The target is an addiction module component from Cyanobacteriota.

Target sequence: MPKLELTVNQVIDLVKQLPKKDKFAVLHALNQETGTRSEEEQSKQEEQQLRALSAKRGLDWDRLSEDDRDVLANKLLR

Starting antibody Fv, with VH and VL each numbered sequentially: VH: QVQLVQSGAEVKKPGASVKVSCKASGYNFYKGYFHWVRQAPGQGLEWMGRIDFAEDITKYAPRLQDRVTMTRDTSTSTVYMELSSLRSEDTAVYYCARRNRYSDEGELVWGQGTTVTVSS VL: DVVMTQSPLSLPVTLGQPASISCKSSQSLVSILGETLLNWFQQRPGQSPRRLIYKVSNRDSGVPDRFSGSGSGTDFTLKISRVEAEDVGVYYCMQTVEFPHTFGQGTRLEIK

Predicted complex (target, then binder):
């Protein structure tokens, strides 16, 4: 497979030519690769995991107290 | 350490609205529950409601649900409590308190309180 | 709503002596996951409330060990083994098992 030889500036120029939705897709992929995420996005993903794990245990996450949510989070994410 | 700084004292007439802010200063986690608690002069504590900062989900005390709105601004790490159709019995100190979520003890930090006076 | 009833409402205590505050709930404070969600708060004159005890008997960070909590179901107690001058204030029990969260009426502790 031949390797594509592009400078950083050439890559930037190509990304700038993308439609807005595709620019967001590139940004998202880069955030995932670097391991960097906004605190808000990380909180949503943790919440989604906890909702799913709660449901597997027959629990309704939305009816749990704040303390019960702490108990589940500490057991299931650690 | 997290600190909560609330907006300054307010004097309002009956029928008006008040909006109190509560800003997390220093260190901010979007994994917090923000509670509002008020205390009329010489009286005990009354829970008003809570906002889940990350999810933007609220729960209100039924006595107040028709008059209270809680919102948040993620860019400034600030929560707001707005109480409409004010009455003299709404005269109180309004506290915000933040509970850190998904921790062993659910750490709790309080703001300094905001005095709201409703007088004719 | 869960009603929280404290007694006494006024508690004069001699420095160095023990103090005991009762809190009774109108229903069980046991959560879906089996935790008992009863908290104790202290409010010193002119200050914001401060949590002392969570889940019946767990002292919050920085709370002196002269404070202890006990109880189960609907019947709870906060004890101060030796009252100090800094303990003056109002003490509240509070439940977090369901919304709305509710406080007891408060117990005013004063030094005789």
């Amino acid at each position: 497979m031949p390797k594509l030889e592009l400078t950083v500036n050439q890559v930037i120029d190509l990304v700038k030519q993308l439609p807005k939705k595709d620019k967001f897709a590139v940004l998202h992929a880069l955030n995932q690769e670097t391991g960097t995420r906004s605190e808000e996005e990380q909180s949503k993903q943790e919440e989604q995991q906890l909702r799913a794990l709660s449901a597997k245990r027959g629990l309704d996450w939305d009816r749990l107290s704040e303390d019960d949510r702490d108990v589940l989070a500490n057991k299931l994410l650690r | 350490q997290v600190q909560l700084v609330q907006s300054g004292a307010e004097v309002k007439k009956p029928g008006a609205s008040v909006k109190v802010s509560c800003k997390a200063s220093g260190y901010n986690f979007y994994k917090g529950y923000f509670h509002w608690v008020r205390q009329a002069p010489g009286q005990g504590l009354e829970w008003m409601g809570r906002i889940d900062f990350a999810e933007d989900i609220t729960k209100y005390a039924p006595r107040l649900q028709d008059r209270v709105t809680m919102t948040r601004d993620t860019s400034t790490s600030t929560v707001y409590m707005e109480l409409s159709s004010l009455r003299s019995e709404d005269t109180a100190v309004y506290y915000c308190a933040r509970r850190n979520r998904y921790s062993d003890e659910g750490e709790l930090v309080w703001g300094q309180g905001t005095t709201v006076t409703v007088s004719s | 709503d869960v009603v929280m009833t404290q007694s006494p409402l006024s508690l004069p205590v001699t420095l160095g002596q023990p103090a005991s505050i009762s809190c009774k709930s109108s229903q069980s404070l046991v959560s879906i996951l089996g935790e008992t969600l009863l908290n104790w708060f202290q409010q010193r004159p002119g200050q914001s409330p401060r949590r002392l005890i969570y889940k019946v008997s767990n002292r919050d960070s920085g709370v002196p060990d002269r404070f202890s909590g006990s109880g189960s179901g609907t019947d709870f107690t906060l004890k101060i083994s030796r009252v100090e001058a800094e303990d003056v204030g109002v003490y509240y029990c509070m439940q977090t098992v369901e919304f709305p969260h509710t406080f007891g009426q408060g117990t005013r502790l004063e030094i005789k």

All structures and binding changes here come from a model's prediction of each variant's interface, not from measurement.

## Design 1: VL L33R and F99D

In the starting parent, VL Leu33 in CDR-L1 packs against target Leu59, Asp68 and Val71, and its backbone hydrogen-bonds to Asp68. VL Phe99 has no steady contact. Together, L33R and F99D are predicted to diminish binding sharply. The model cannot place this variant reliably. Putting a charge against a largely nonpolar patch may be responsible, but either edit could contribute.

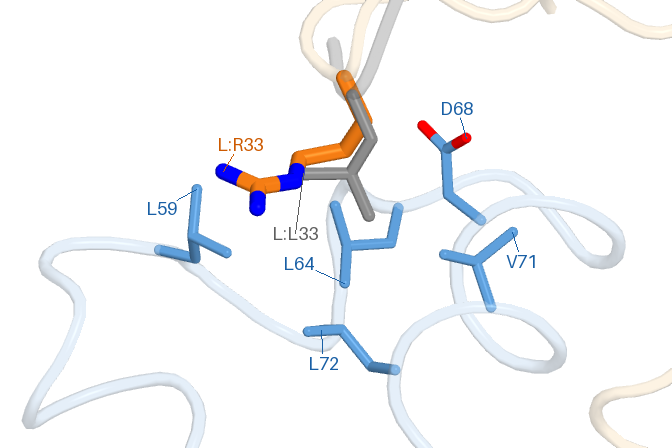
VL L33R overlaid on the parent's pose near target Leu59, Asp68 and Val71, with the old side chain gray, the new one orange and target residues blue. These views use one predicted model apiece and draw its polar contacts as dashes; the text follows the consensus of the predictions, so the two can differ.

## Design 2: VL S31T and L33Q

VL Ser31 hydrogen-bonds to target Asp68, beside the patch that VL Leu33 covers. Replacing them with threonine and glutamine is predicted to be harmful. No dependable pose emerges, so explanations are tentative: threonine's methyl may crowd the bond to Asp68, or glutamine may be too polar for Leu59 and Val71.

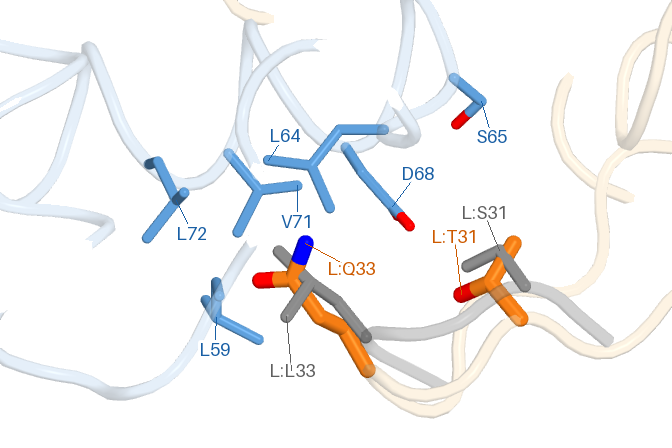
VL S31T and L33Q overlaid on the parent's pose, near target Leu59, Ser65, Asp68 and Val71.

## Design 3: VH R101K

VH Arg101 in CDR-H3 forms a salt bridge with target Glu47. Lysine here is predicted to boost binding, and this design becomes the parent. The salt bridge persists, so the contacts do not explain the gain. The smaller charged group may simply fit more easily.

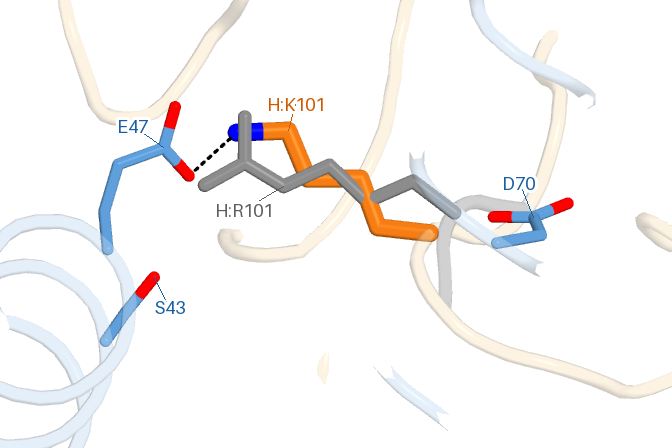
VH R101K with target Ser43, Glu47 and Asp70.

## Design 4: VH Y30R, VL L33H and L37R

VH Tyr30 rests on target Glu40, VL Leu37 on Asp67, and VL Leu33 on the Leu59 and Val71 patch. The combined edits are predicted to be very harmful. Although both arginines replace residues next to acids, the model finds no convincing complex. The shape and packing of the original side chains may matter more than added positive charge.

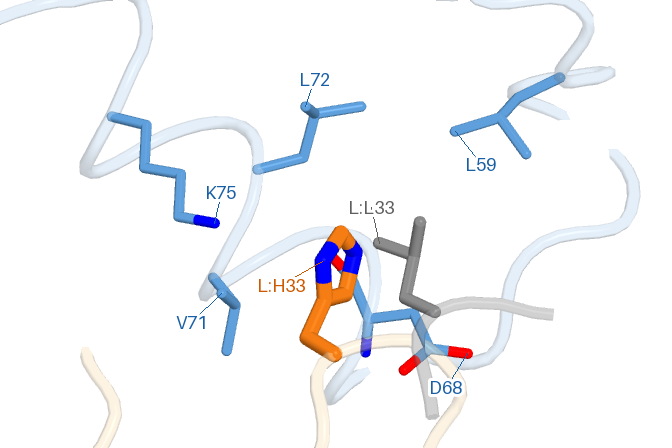
VL L33H with target Leu59, Asp68 and Val71.

## Design 5: VH R99K, VL E35N

VH Arg99 forms salt bridges with target Glu66, Asp67 and Asp70, while VL Glu35 lies against Val71. These edits are predicted to diminish binding greatly. The resulting pose is too uncertain to read. Lysine keeps the charge but may not span the acidic cluster as arginine's broad guanidinium group does, though E35N could share the blame.

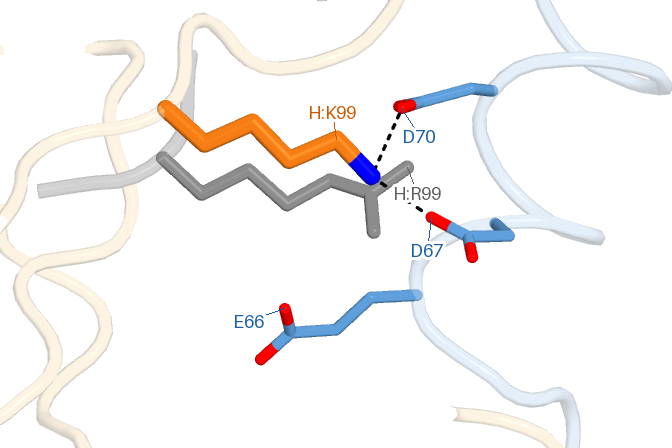
VH R99K with target Glu66, Asp67 and Asp70.

## Design 6: VH S103A, VL L33Y

VH Ser103 only grazes target Asp70 and Asn74, whereas VL Leu33 packs against Leu59, Asp68 and Val71. The pair of edits is predicted to be harmful. Tyrosine keeps leucine's contacts, but VL Ile32 leaves target Leu64, VH Arg99 stops packing against Asp67, and VH Asp104 loses its hydrogen bond to Asn74. Accommodating the larger ring may displace nearby loops.

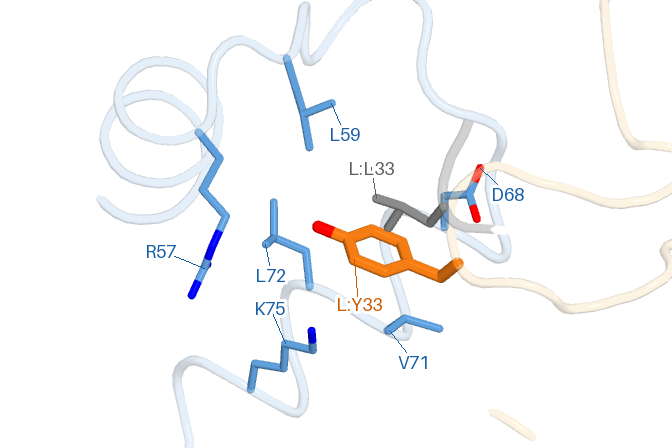
VL L33Y with target Leu59, Asp68 and Val71.

## Design 7: VH Y27R and Y102T

VH Tyr27 makes no lasting contact. VH Tyr102 nestles against target Leu50, Trp61, Arg69 and Ala73, hydrogen-bonding to Glu47 and, through its backbone, to Asp70. Editing both is predicted to diminish binding. Threonine retains only the backbone bond and the Ala73 contact, probably because it is too short to fill this largely hydrophobic pocket.

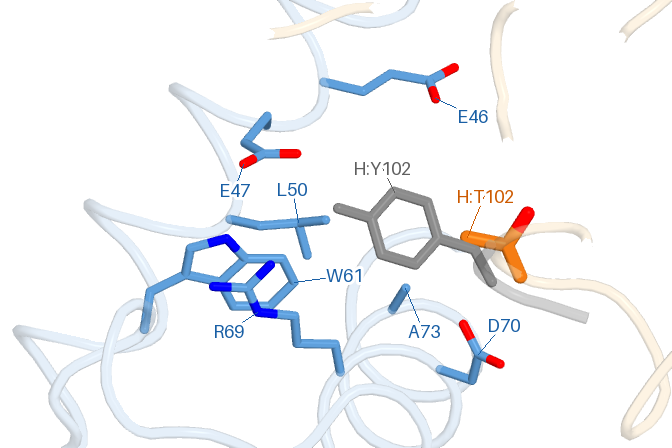
VH Y102T with target Glu47, Leu50, Trp61, Arg69 and Ala73.

## Design 8: VH S103V, VL E35Q

VH Ser103 sits at the fringe of target Asp70 and Asn74, and VL Glu35 touches Val71. The edits are predicted to be harmless but bring no gain, so the parent stays. Glutamine keeps the Val71 contact and hydrogen-bonds to Asp68 and the Asp67 backbone. Losses elsewhere, including VL Leu33's packing against target Leu59, may offset those bonds.

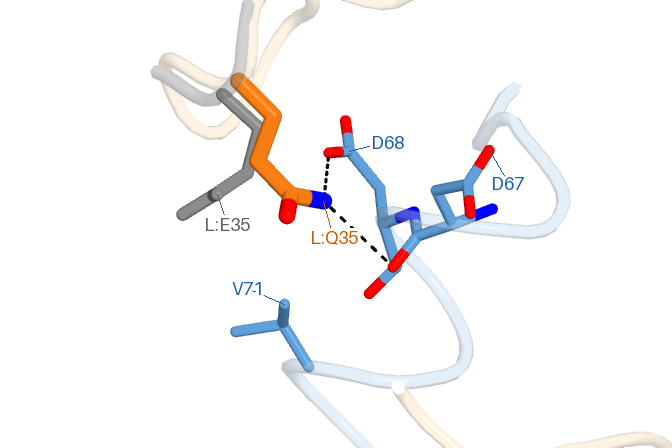
VL E35Q with target Asp67, Asp68 and Val71.

## Design 9: VH E107R, VL E35L

VH Glu107 has no steady partner, and VL Glu35 leans on target Val71, near Asp67 and Asp68. Replacing both acids is predicted to be helpful, and both edits carry forward. Leucine packs against Asp67 and Val71, while VH Arg107 makes no steady contact. The backbones of VH Ser103 and Asp104 gain hydrogen bonds to target Asp70. Better nonpolar packing and less negative charge facing an acidic surface are both plausible causes.

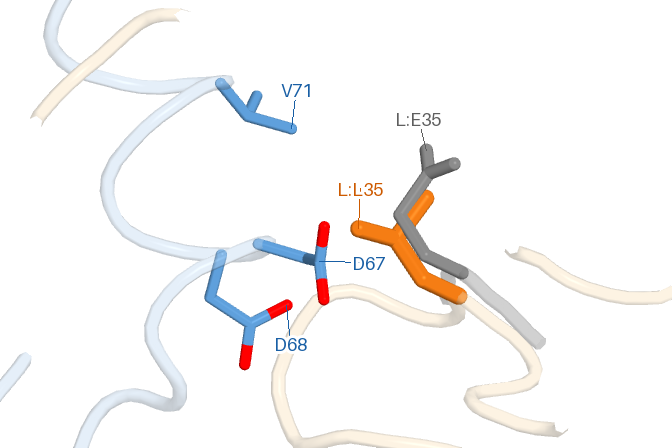
VL E35L with target Asp67, Asp68 and Val71.

## Design 10: VH Y30F, R99G and S103V

VH Tyr30 lies on target Glu39 and Glu40, VH Arg99 bridges the acidic cluster, and the VH Ser103 backbone bonds to Asp70. This set is predicted to be severely harmful. Phenylalanine keeps its packing and adds target Thr36, but glycine contacts nothing and valine only brushes Asp70. VH Tyr33 and His35 also lose their hydrogen bonds to target Arg69 and Glu66. The missing salt bridges are the likeliest cause.

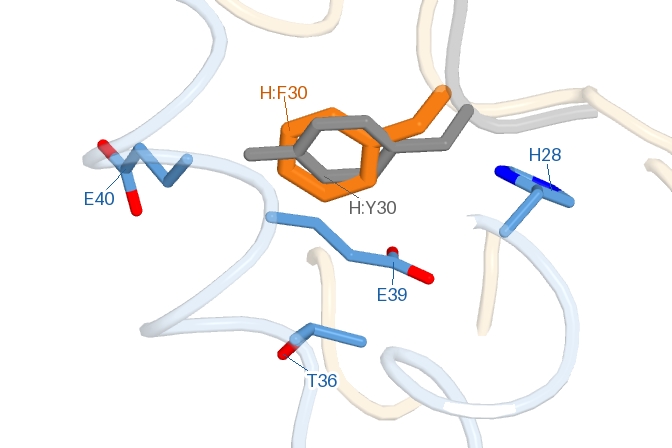
VH Y30F near target Thr36, Glu39 and Glu40, with the parent overlaid on the new pose.

## Design 11: VH Y30F, F53P and N100S

VH Tyr30 contacts target Glu39 and Glu40, while neither VH Phe53 nor VH Asn100 has a steady partner. The three edits are predicted to boost binding, making this the new parent. Phenylalanine extends its packing to target Ser43, proline stays clear, and serine just reaches Asp70. VH Glu55 gains a salt bridge to target Arg51, and VH Tyr102 regains packing against Arg69, although the backbone bonds added in design 9 disappear. The loops may settle more favorably, but no single edit can be credited.

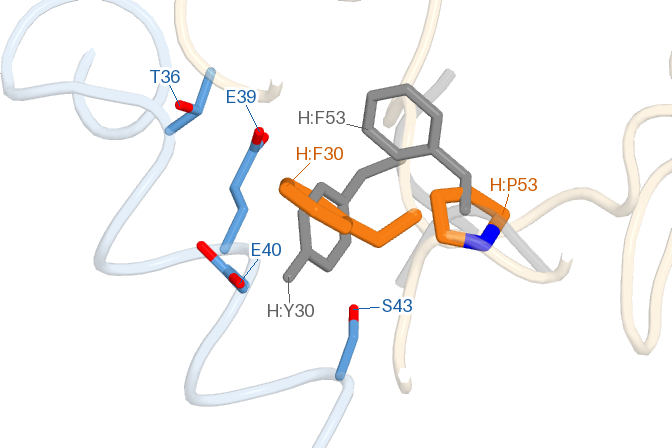
VH Y30F and F53P with target Glu39, Glu40 and Ser43, the parent overlaid on the new pose.

## Design 12: VH N28S

VH Asn28 in CDR-H1 rests against target Glu39. Serine is predicted to leave binding essentially unchanged and is not kept. It hydrogen-bonds to Glu39, apparently an even trade for the packing it gives up.

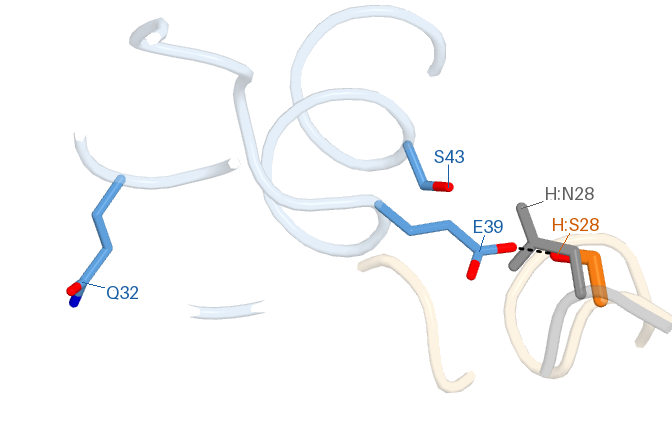
VH N28S with target Gln32, Glu39 and Ser43.

## Design 13: VH A54D and G106N

VH Ala54 lightly contacts target Ser43, Lys44 and Glu47, and VH Gly106 skims Asp70. Enlarging both is predicted to diminish binding. Aspartate hydrogen-bonds to Ser43 and packs against Lys44, but also approaches Glu47, while asparagine bonds to Asp67. Repulsion from Glu47, or the loss of glycine's flexibility, may outweigh the added contacts.

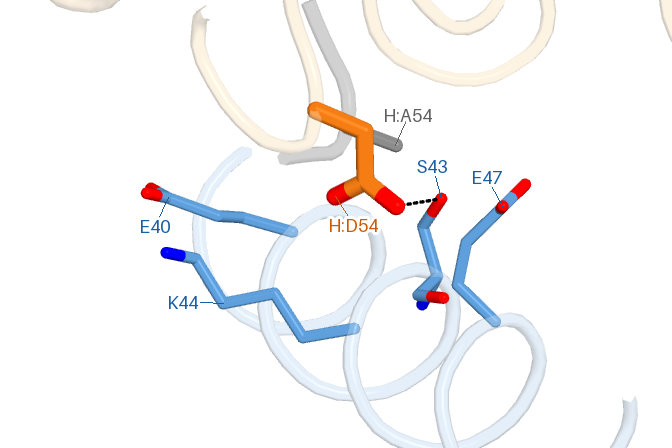
VH A54D with target Ser43, Lys44 and Glu47.

## Design 14: VH Y33N, D52N and Y102L

VH Tyr33 packs against target Glu66 and hydrogen-bonds to Arg69. VH Asp52 sits near the like-charged Glu47, and VH Tyr102 fills the target's Leu50 and Trp61 pocket. Changing all three is predicted to be highly harmful. VH Asn33 bonds to Glu66 but misses Arg69, leucine makes no steady contact, and VH Arg50 loses its salt bridge to Glu66. Losing the aromatic rings probably overwhelms any relief from neutralizing VH Asp52.

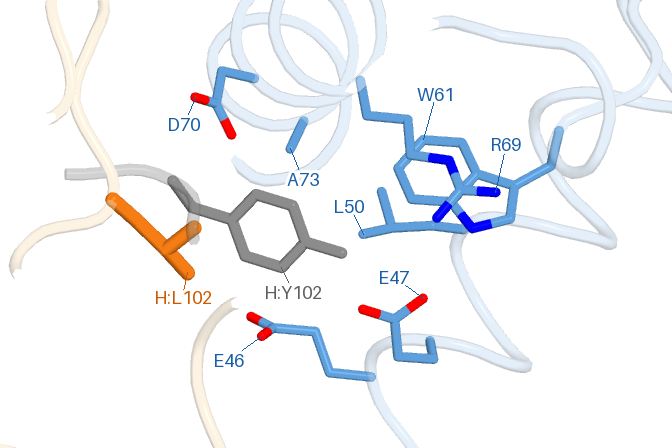
VH Y102L with target Leu50, Trp61, Arg69 and Ala73.

## Design 15: VH D52N, R99H and K101R

VH Asp52 lies near target Glu47, VH Lys101 pairs with that same acid, and VH Arg99 engages Glu66, Asp67 and Asp70. The combination is predicted to diminish binding. Histidine, mostly uncharged, offers only a hydrogen bond to Glu66, and asparagine makes glancing contacts. VH Arg101 keeps the Glu47 bridge but reverses design 3. That reversal and the lost bridges to the acidic cluster probably both count.

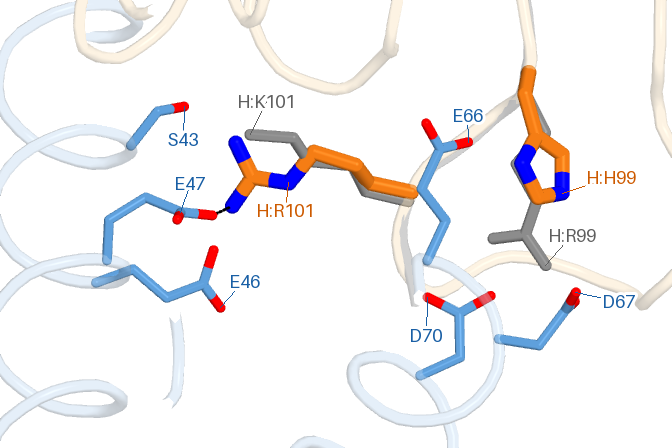
VH R99H and K101R with target Glu47, Glu66, Asp67 and Asp70.

## Design 16: VH I57Q and K101R, VL L33N

VH Ile57 scarcely reaches target Arg51, VH Lys101 bridges to Glu47, and VL Leu33 covers Leu59, Asp68 and Val71. These edits are predicted to be harmful. Glutamine grazes target Asp62, and arginine keeps the bridge. Asparagine adds a hydrogen bond to Asp68 but gives up Leu59, while VL Ile32 loses its backbone bond to Asp68. Poorer seating of CDR-L1 may compound the return to arginine.

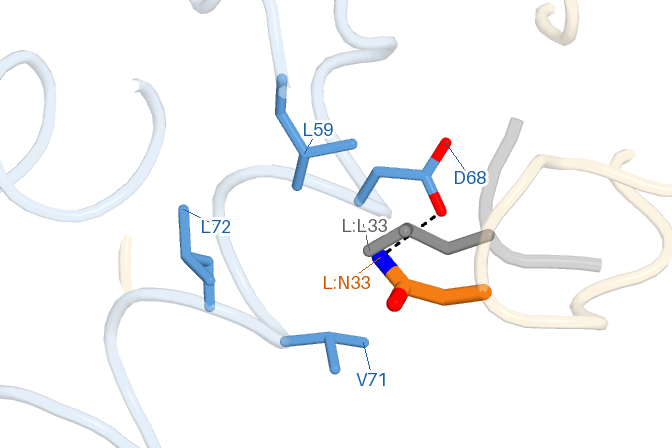
VL L33N with target Leu59, Asp68 and Val71.

## Design 17: VH R99E, VL L35Y and T96S

VH Arg99 pairs with the target's acidic cluster, VL Leu35 packs against Asp67, and VL Thr96 brushes Ser65 and Asp67. Together the edits are predicted to diminish binding steeply. Glutamate now faces Glu66, Asp67 and Asp70, turning attraction into repulsion. That probably dominates, despite tyrosine packing against Val71 and serine hydrogen-bonding to Asp67.

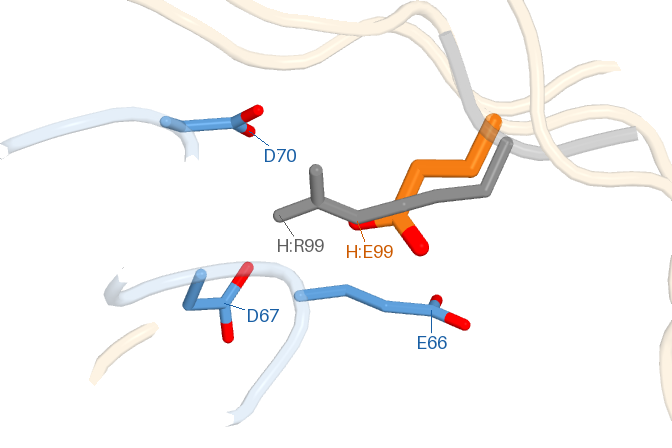
VH R99E with target Glu66, Asp67 and Asp70.

## Design 18: VH Y102F

VH Tyr102 holds its ring against target Leu50, Trp61, Arg69 and Ala73 and hydrogen-bonds to Glu47. Removing its hydroxyl is predicted to be harmless, with no clear gain, and the parent is retained. Phenylalanine loses the Glu47 bond, keeps the pocket contacts and the backbone bond to Asp70, and also touches Glu46. The ring therefore seems to matter more than the hydroxyl.

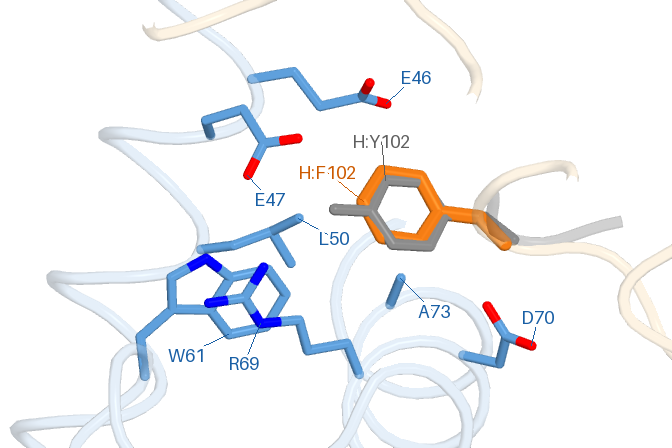
VH Y102F with target Glu46, Glu47, Leu50, Trp61, Arg69 and Ala73.

## The best design and what the predictions favor

Design 11 is best overall, with a confidently modelled interface and far better predicted binding than the start. It carries VH Y30F, F53P, N100S, R101K and E107R, plus VL E35L.

Final sequence: VH: QVQLVQSGAEVKKPGASVKVSCKASGYNFFKGYFHWVRQAPGQGLEWMGRIDPAEDITKYAPRLQDRVTMTRDTSTSTVYMELSSLRSEDTAVYYCARRSKYSDEGRLVWGQGTTVTVSS VL: DVVMTQSPLSLPVTLGQPASISCKSSQSLVSILGLTLLNWFQQRPGQSPRRLIYKVSNRDSGVPDRFSGSGSGTDFTLKISRVEAEDVGVYYCMQTVEFPHTFGQGTRLEIK

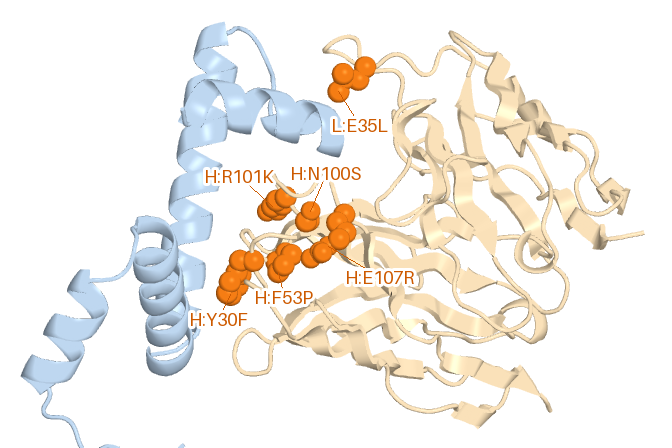
The final complex, with the target pale blue, the binder pale orange and side chains that differ from the start as orange spheres.

The predictions favor three anchors. VH 99 wants arginine to span target Glu66, Asp67 and Asp70. VH 102 wants an aromatic ring, tyrosine or phenylalanine, against target Leu50, Trp61, Arg69 and Ala73. VL 33 wants leucine on target Leu59 and Val71, with the CDR-L1 backbone bonded to Asp68. Every design departing from these choices fares worse, although each also carries other edits.

Around the anchors, lysine is favored over arginine at VH 101, opposite target Glu47. Phenylalanine at VH 30, leucine at VL 35 and arginine at VH 107 belong to helpful combinations, but their separate effects are unknown. VH Tyr33, His35 and Arg50 surround target Glu66 and appear worth preserving.

The predictions argue against placing new acids near target Glu47 or the acidic cluster, and against trading anchor packing for charged or polar side chains. Extra hydrogen bonds alone do not reliably improve predicted binding to this target.